The target is small ribosomal subunit protein bS6 from unclassified Deltaproteobacteria.

Target sequence: MREYEVVYILDPALTDAEVQRSIDKMTEIITRHGGAILRLQNMGKKTLAYKINKQSKGHYIAVDFCADNTTIGEMERVLKLDERVLRYLSIKLGEDVEVETRRKEIIEEAELLAKTLELNAQRERDARQGSQAPQEHVEERA

Starting minibinder sequence: QNKFLRYEPSFLSPEESALLRKFWRGFLAEGILNPPADAGDDEDAMERAYREMVREFEEERRRRQ

The two are predicted to dock like this:
């Protein structure tokens, strides 16, 4: 199976229930065609980096999945017809992908990213302390 | 209504797939969350950033052949 990722942006006025129905609809298209979800991210409402239809916010959903070309075509058709979808982006990321191997890699990548972010946060705190917290054992502060 | 963007390269090797994932993650982080400062039109700026990512990947792909 091929690997795809679809990122789509929903109208920020949708309720949580309406967002979940959209997610379930996309999920069902994937699974009905024998595909498999590798990772689904409900990223929530975000300030758009670009305005879309004069909207400054959007609700981001990202789906990384394995499927055939027919599946991605149906997903795109459904997203195109849905007036609540402000934008979608899709990309083919791989050929002949093994689902469990990719799931493991995605978990490992997420763990490494989390570790990297924690190390960077520690470095940022240390840098701030080094520049703000005086080493001025020489200066008599009040 | 809407700009719908799709890129479907053919014949990706495992190494090319790993490279494309890096380009894609960079685009998502910078092209959607932090667009170029000269973005004047919402749709044009995002589309330009997406197409630039694709172009850069295609150039790197050619260099490695």
């Amino acid at each position: 199976m091929r690997e795809y990722e679809v990122v789509y942006i929903l109208d920020p006025a949708l309720t949580d229930a309406e967002v979940q129905r959209s997610i379930d609809k996309m999920t069902e298209i994937i699974t009905r065609h024998g595909g498999a979800i590798l990772r689904l991210q409900n990223m929530g409402k975000k300030t758009l980096a670009y305005k879309i239809n004069k909207q400054s916010k959007g609700h981001y959903i990202a789906v990384d999945f394995c499927a055939d070309n027919t599946t991605i075509g149906e997903m795109e058709r459904v997203l195109k017809l849905d007036e609540r979808v402000l934008r979608y982006l899709s990309i083919k990321l791989g050929e002949d992908v093994e689902v469990e191997t990719r799931r493991k890699e995605i978990i490992e990548e997420a763990e490494l990213l989390a570790k990297t972010l924690e190390l960077n946060a520690q470095r940022e705190r240390d840098a701030r302390q080094g520049s703000q917290a005086p080493q001025e054992h020489v200066e008599e502060r009040a | 209504q809407n700009k719908f963007l799709r890129y479907e390269p053919s014949f990706l090797s495992p190494e090319e797939s790993a490279l494309l994932r890096k380009f894609w993650r960079g685009f998502l982080a910078e092209g959607i969350l932090n667009p170029p400062a000269d973005a004047g039109d919402d749709e044009d700026a995002m589309e330009r950033a997406y197409r630039e990512m694709v172009r850069e990947f295609e150039e790197e792909r050619r260099r490695r052949q």

All structures and binding changes here are computed by a model that assesses predicted interfaces, and none is measured.

## Candidate 1

For F11R, L20F and E43Q, the model predicts greatly impaired binding. In the starting binder, loop residue Phe11 makes a backbone hydrogen bond to target Glu95, first-helix Leu20 rests against target Ile91 and Leu93, and loop residue Glu43 is peripheral. The variant cannot be placed reliably, so its contacts offer no explanation.

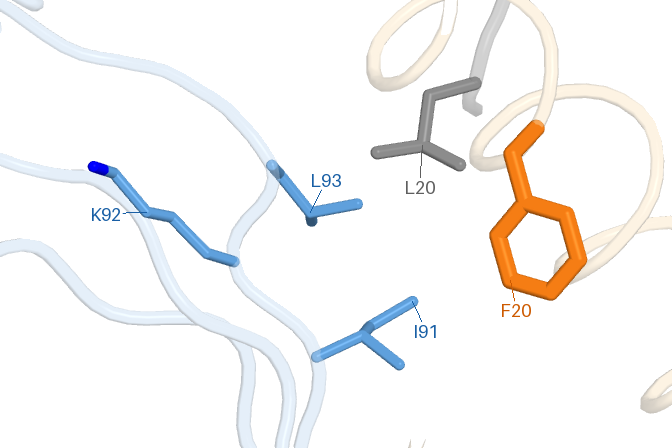
L20F beside target Ile91, Lys92 and Leu93, with the old side chain gray, the new one orange and target residues blue. Dashes in these pictures mark polar contacts in a single prediction; the description keeps to bonds found in a majority of the models.

## Candidate 2

With R25F, L28A and E43G, predicted binding is much weaker. In the binder's first helix, Arg25 loses its salt bridge to target Glu5, and Ala28 loses leucine's light contact with target Glu5 and Val7. Position 43 stays peripheral. Removing the charge pair is a plausible cause.

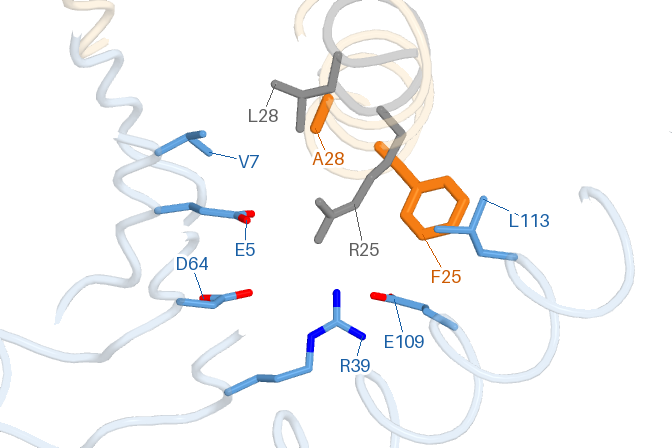
R25F and L28A with target Glu5, Val7 and Arg39.

## Candidate 3

Per the model, L5Q, S17G and R21K probably impair recognition severely. Binder Leu5 lies in a strand whose backbone pairs with target Tyr88 and Ser90, and glutamine loses both this pairing and the packing against target Leu89. In the first helix, Gly17 lacks serine's hydrogen bond to the target Leu93 backbone. Binder Lys21 keeps a salt bridge to target Glu3 and adds one to Asp64, apparently without compensating.

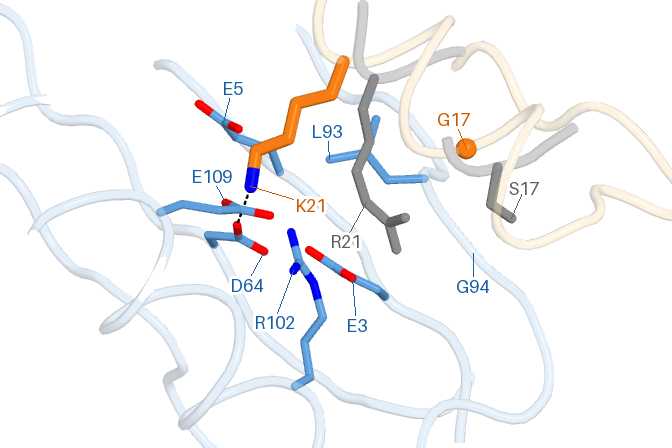
R21K and S17G with target Glu3, Asp64, Leu93 and Arg102.

## Candidate 4

For the L5P, R25E and E43D variant, predicted affinity falls steeply, and no dependable complex emerges. Proline at binder position 5 lacks the amide hydrogen used in strand pairing, while binder Glu25 would face the like-charged target Glu5. Either could matter more than shortening the peripheral binder Glu43.

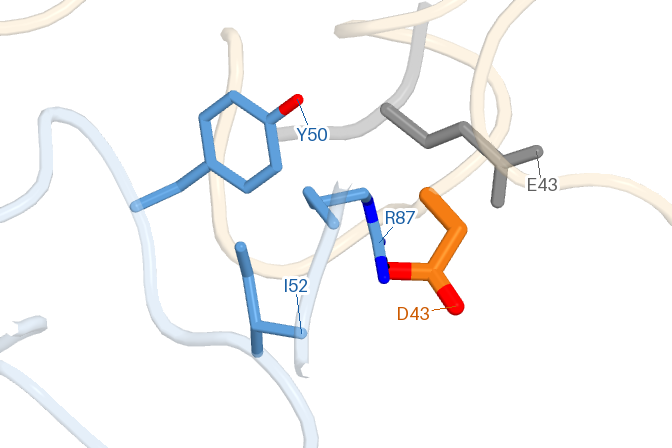
E43D with target Tyr50, Ile52 and Arg87.

## Candidate 5

One would expect the N2S, L5H and D42F variant to bind far more weakly than the running best. Binder loop positions 2 and 42 only graze the target before and after. Binder His5 preserves the strand pairing but loses the contact with target Leu89, suggesting that the nonpolar side chain matters as well as the backbone.

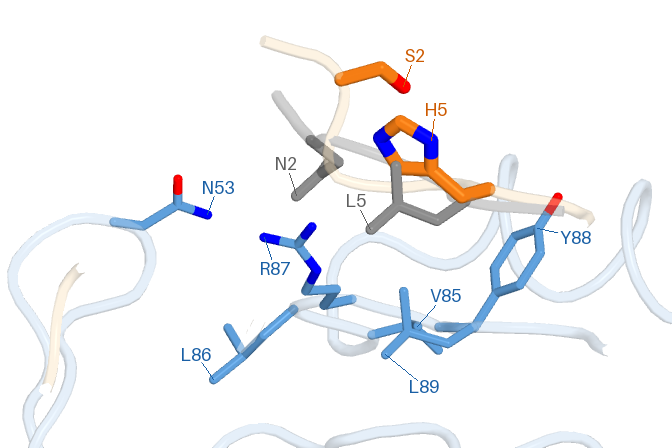
L5H and N2S with target Arg87, Tyr88 and Leu89.

## Candidate 6

The model output for F11M, L12A and M46I is impaired binding. Binder Met11 retains the backbone bond to target Glu95, but neighboring Ala12 loses its hold on target Leu93 and Glu95. In the second helix, Ile46 keeps methionine's contacts with target Tyr50 and Leu89 but not Arg87. The binder's strand also loses its pairing with target Tyr88, so the cost may be spread out.

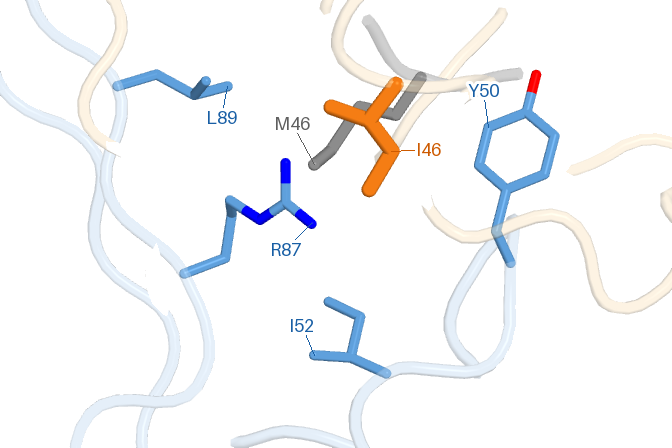
M46I with target Tyr50, Arg87 and Leu89.

## Candidate 7

With F11L, A39P and A45G, the binder plausibly binds better in the model, and all three substitutions are carried forward. Binder Leu11 keeps the backbone bond to target Glu95. Binder Pro39 brushes the target loop from Leu48 to Lys51, where alanine made no lasting contact, while second-helix Gly45 eases away from target Tyr50.

Elsewhere, binder Arg25 gains a salt bridge to target Glu109, and binder Ile32 meets target Met43 and Lys46. Proline may stiffen the binder's loop favorably, but its contribution is not isolated.

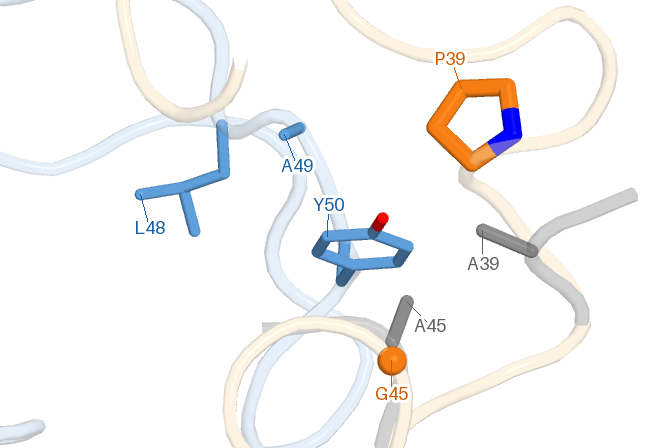
A39P and A45G with target Leu48, Ala49 and Tyr50, the old binder laid onto the new pose.

## Candidate 8

Per the model, F4H, G40P and M46L probably impair recognition badly. In the running best, the binder's strand residue Phe4 lies against target Leu79, Lys80 and Tyr88, loop residue Gly40 skims target Lys51, and Met46 contacts target Ile9. The variant's placement is too uncertain to show which change matters.

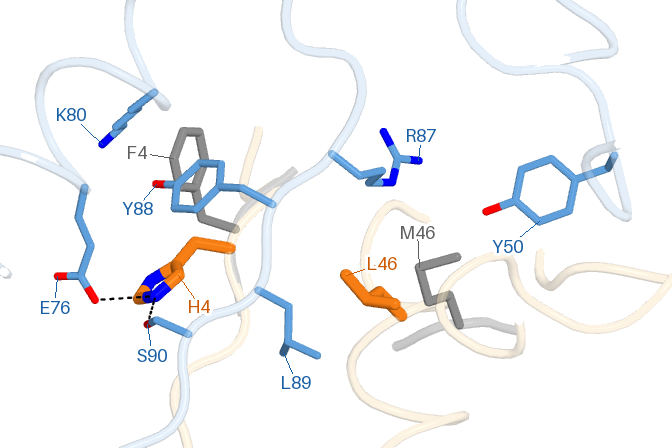
F4H and M46L with target Tyr50, Lys80, Tyr88 and Leu89.

## Candidate 9

For the N2F, E8D and L28P variant, computed affinity drops sharply, with no trustworthy arrangement of the chains. Binder Asn2 is marginal, but the shorter Asp8, just past the strand, may not preserve glutamate's bonds to target Arg2 and Tyr4. Binder Pro28 could distort the first helix where leucine meets target Val7.

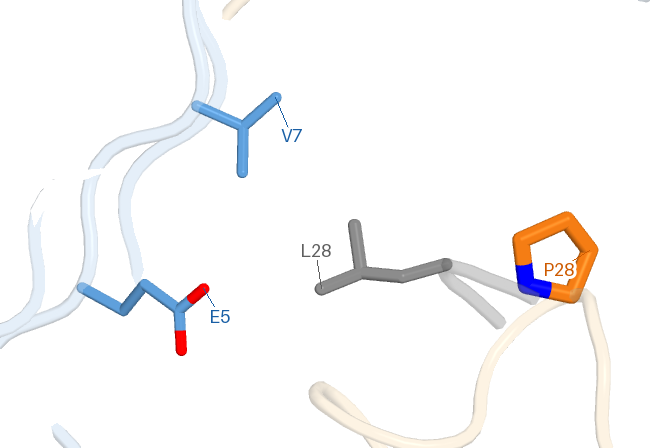
L28P with target Glu5 and Val7, the variant laid onto the earlier design's pose.

## Candidate 10

One would expect the Y7K, R21I and G45F variant to bind much more weakly, and its position on the target is unresolved. Binder Tyr7 pairs with target Ser90 and Lys92 and covers Ile91, a nonpolar contact that lysine may suit poorly. Binder Ile21 cannot form arginine's salt bridge to target Glu3, and Phe45 adds bulk near target Tyr50.

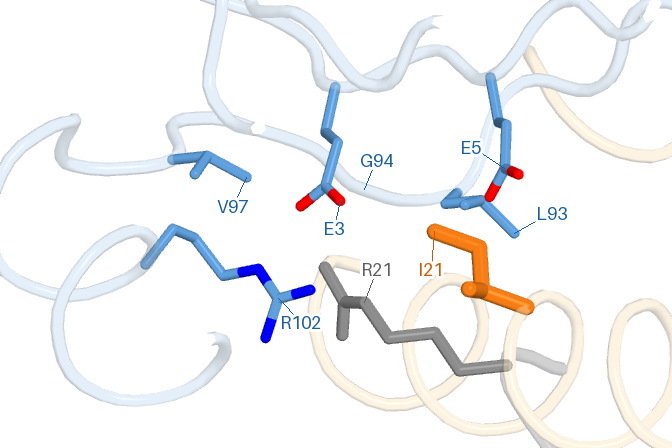
R21I with target Glu3, Leu93 and Arg102, the variant laid onto the earlier design's pose.

## Candidate 11

For F4H, G31I and Y50F, the model predicts improved binding, and this candidate becomes the running best. Binder His4 keeps contact with target Tyr88 and adds hydrogen bonds to Glu76 and Ser90, suiting a partly polar patch. First-helix Ile31 settles against target Ala49 and Tyr50, which glycine could hardly do. The binder's own residue 50, in the second helix, trades a hydrogen bond to the target Ser90 backbone for nonpolar contact with Leu89.

Binder Asn2 and Lys3 also gain bonds to the target. No single substitution can be credited, but F4H, also in candidate 8, is evidently not prohibitive in itself.

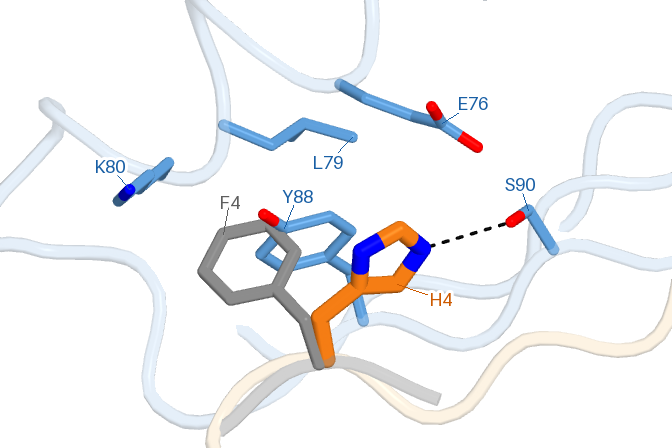
F4H with target Glu76, Lys80, Tyr88 and Ser90.

## Candidate 12

With N2P, G40P and M46L, predicted binding is about the same, and the running best stands. Binder Pro2 loses a backbone bond to target Arg87. Of binder Gly40's backbone bonds to target Ala49 and Lys51, proline keeps the latter and adds contact with target Tyr50. Binder Leu46 exchanges target Ile9 for Arg87 and Leu89. Gains may offset losses, and candidate 8's outcome appears to depend on context.

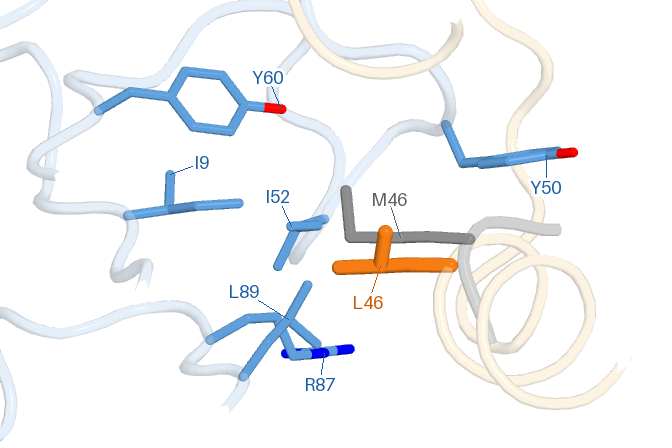
M46L with target Ile9, Arg87 and Leu89.

## Candidate 13

Per the model, L11H, L20F and P39S probably leave recognition roughly intact, and they are not retained. Binder His11 keeps the backbone bond to target Glu95. Binder Phe20 covers target Ile91 and Leu93 as leucine does, so L20F alone is unlikely to explain candidate 1. Binder Ser39 gives up proline's contacts with target Thr47 and Tyr50 but hydrogen-bonds to the backbone of Leu48 and Ser56.

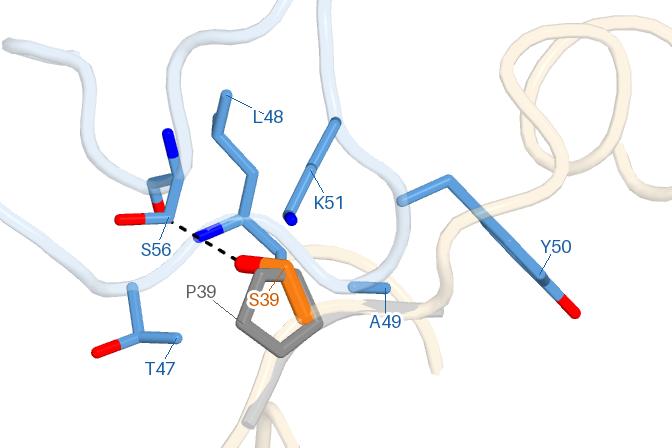
P39S with target Thr47, Leu48, Tyr50 and Ser56.

## Candidate 14

For the H4M, R21L and P36Y variant, predicted affinity falls. Binder Met4 still touches target Tyr88 but loses histidine's hydrogen bonds. Binder Leu21 still touches target Leu93 but lacks the salt bridge to Glu3. In the binder's loop, Tyr36 loses proline's contact with target Ala49. Nonpolar contact seems not to replace the lost polar bonds.

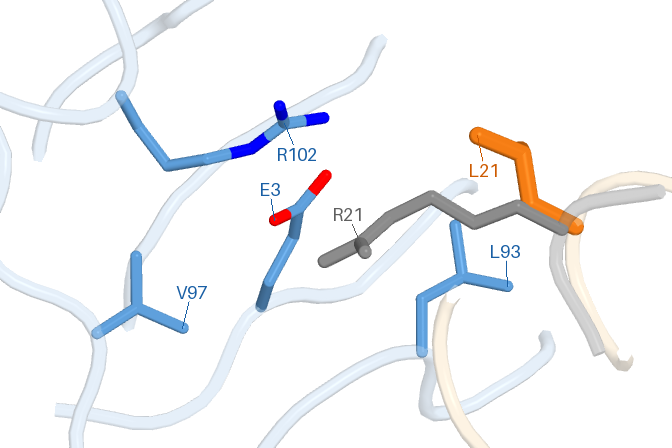
R21L with target Glu3, Leu93 and Arg102.

## Candidate 15

One would expect the E8Q, L12K and P39V variant to bind about as tightly as the running best, which stays in place. Binder Gln8 loses the salt bridge to target Arg2, and Lys12 disengages from target Leu93 and Glu95. Binder Leu11 takes up contact with target Leu93, perhaps compensating, while Val39 preserves most of proline's contacts.

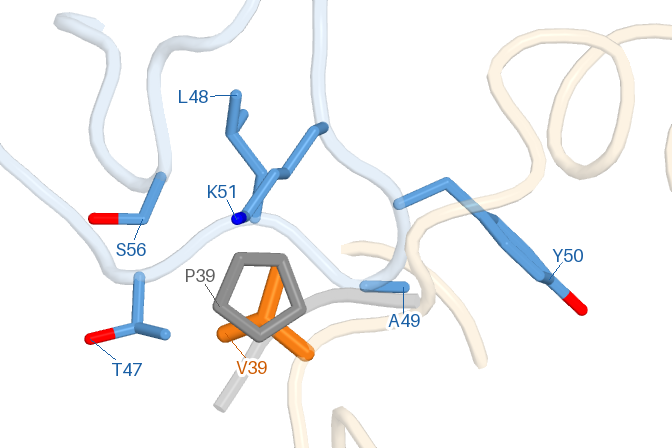
P39V with target Tyr50, Lys51 and Ser56.

## Candidate 16

The model output for W24F, F27Y and M46L is weaker binding. In the binder's first helix, Trp24 hydrogen-bonds to target Glu5 and spans Val7, Leu89, Ile91 and Leu93. The smaller phenylalanine loses that bond and the Val7 and Leu93 contacts. Binder Tyr27 keeps contact with target Leu89, and Leu46, now against target Tyr50, is tolerated in candidate 12, making W24F the likeliest cause.

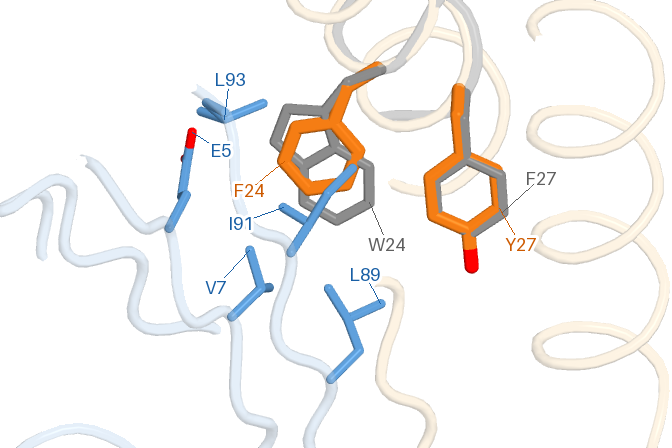
W24F and F27Y with target Glu5, Val7, Leu89, Ile91 and Leu93.

## Candidate 17

With N2Q, Y7M and W24K, modelled binding is far worse, and no credible complex forms. Binder Asn2 bonds to target Arg87 through its backbone, which glutamine could also do. More plausibly, the loss comes from removing both binder rings over target Ile91 and bringing a charge to that nonpolar patch.

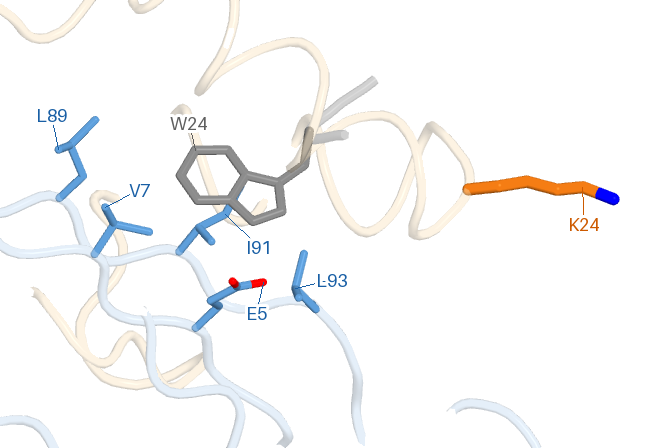
W24K with target Glu5, Leu89 and Ile91, the variant laid onto the earlier design's pose.

## Candidate 18

Per the model, P9D, W24L and P39W probably impair recognition greatly. Binder Asp9 loses proline's hold on target Lys92, and nearby Leu12 also detaches. Binder Leu24 reaches only target Glu5 and Ile91, without the hydrogen bond. Binder Trp39 spreads across the target loop, but Gly40 loses its bond to target Ala49. The wider loop contact apparently cannot offset these losses.

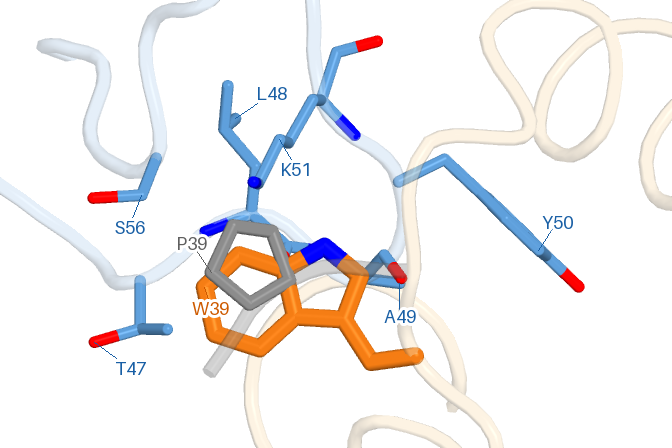
P39W with target Thr47, Tyr50, Lys51 and Ser56, the old binder laid onto the new pose.

## What the predictions favor

The best design is candidate 11, carrying F4H, F11L, G31I, A39P, A45G and Y50F. It is predicted to bind far better than the starting design, with a confidently modelled interface.

Final sequence: QNKHLRYEPSLLSPEESALLRKFWRGFLAEIILNPPADPGDDEDGMERAFREMVREFEEERRRRQ

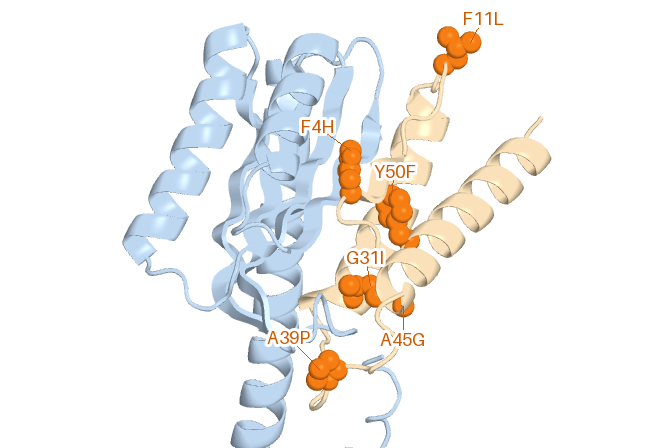
The final complex, with the target pale blue, the binder pale orange and side chains that differ from the start as orange spheres.

Because substitutions come in groups, preferences at single positions are inferences. The predictions favor a binder strand paired with target Tyr88 through Lys92, with a hydrogen-bonding ring at position 4, leucine at 5 and tyrosine at 7. The target's nonpolar Leu89, Ile91 and Leu93 are best covered by binder Trp24, which also bonds to target Glu5, supported by hydrophobic residues at 20, 27 and 50. Binder Arg21 and Arg25 suit the acidic target Glu3 and Glu5.

At the target loop around Ala49 to Lys51, the predictions favor a nonpolar binder residue at 31 and a compact one at 39, whether proline, serine or valine. Binder positions 11 and 46 tolerate some variation. The changes to avoid are polar residues or proline at 5, loss of the rings at 7 or 24, loss of positive charge at 21 or 25, and probably proline within the first helix.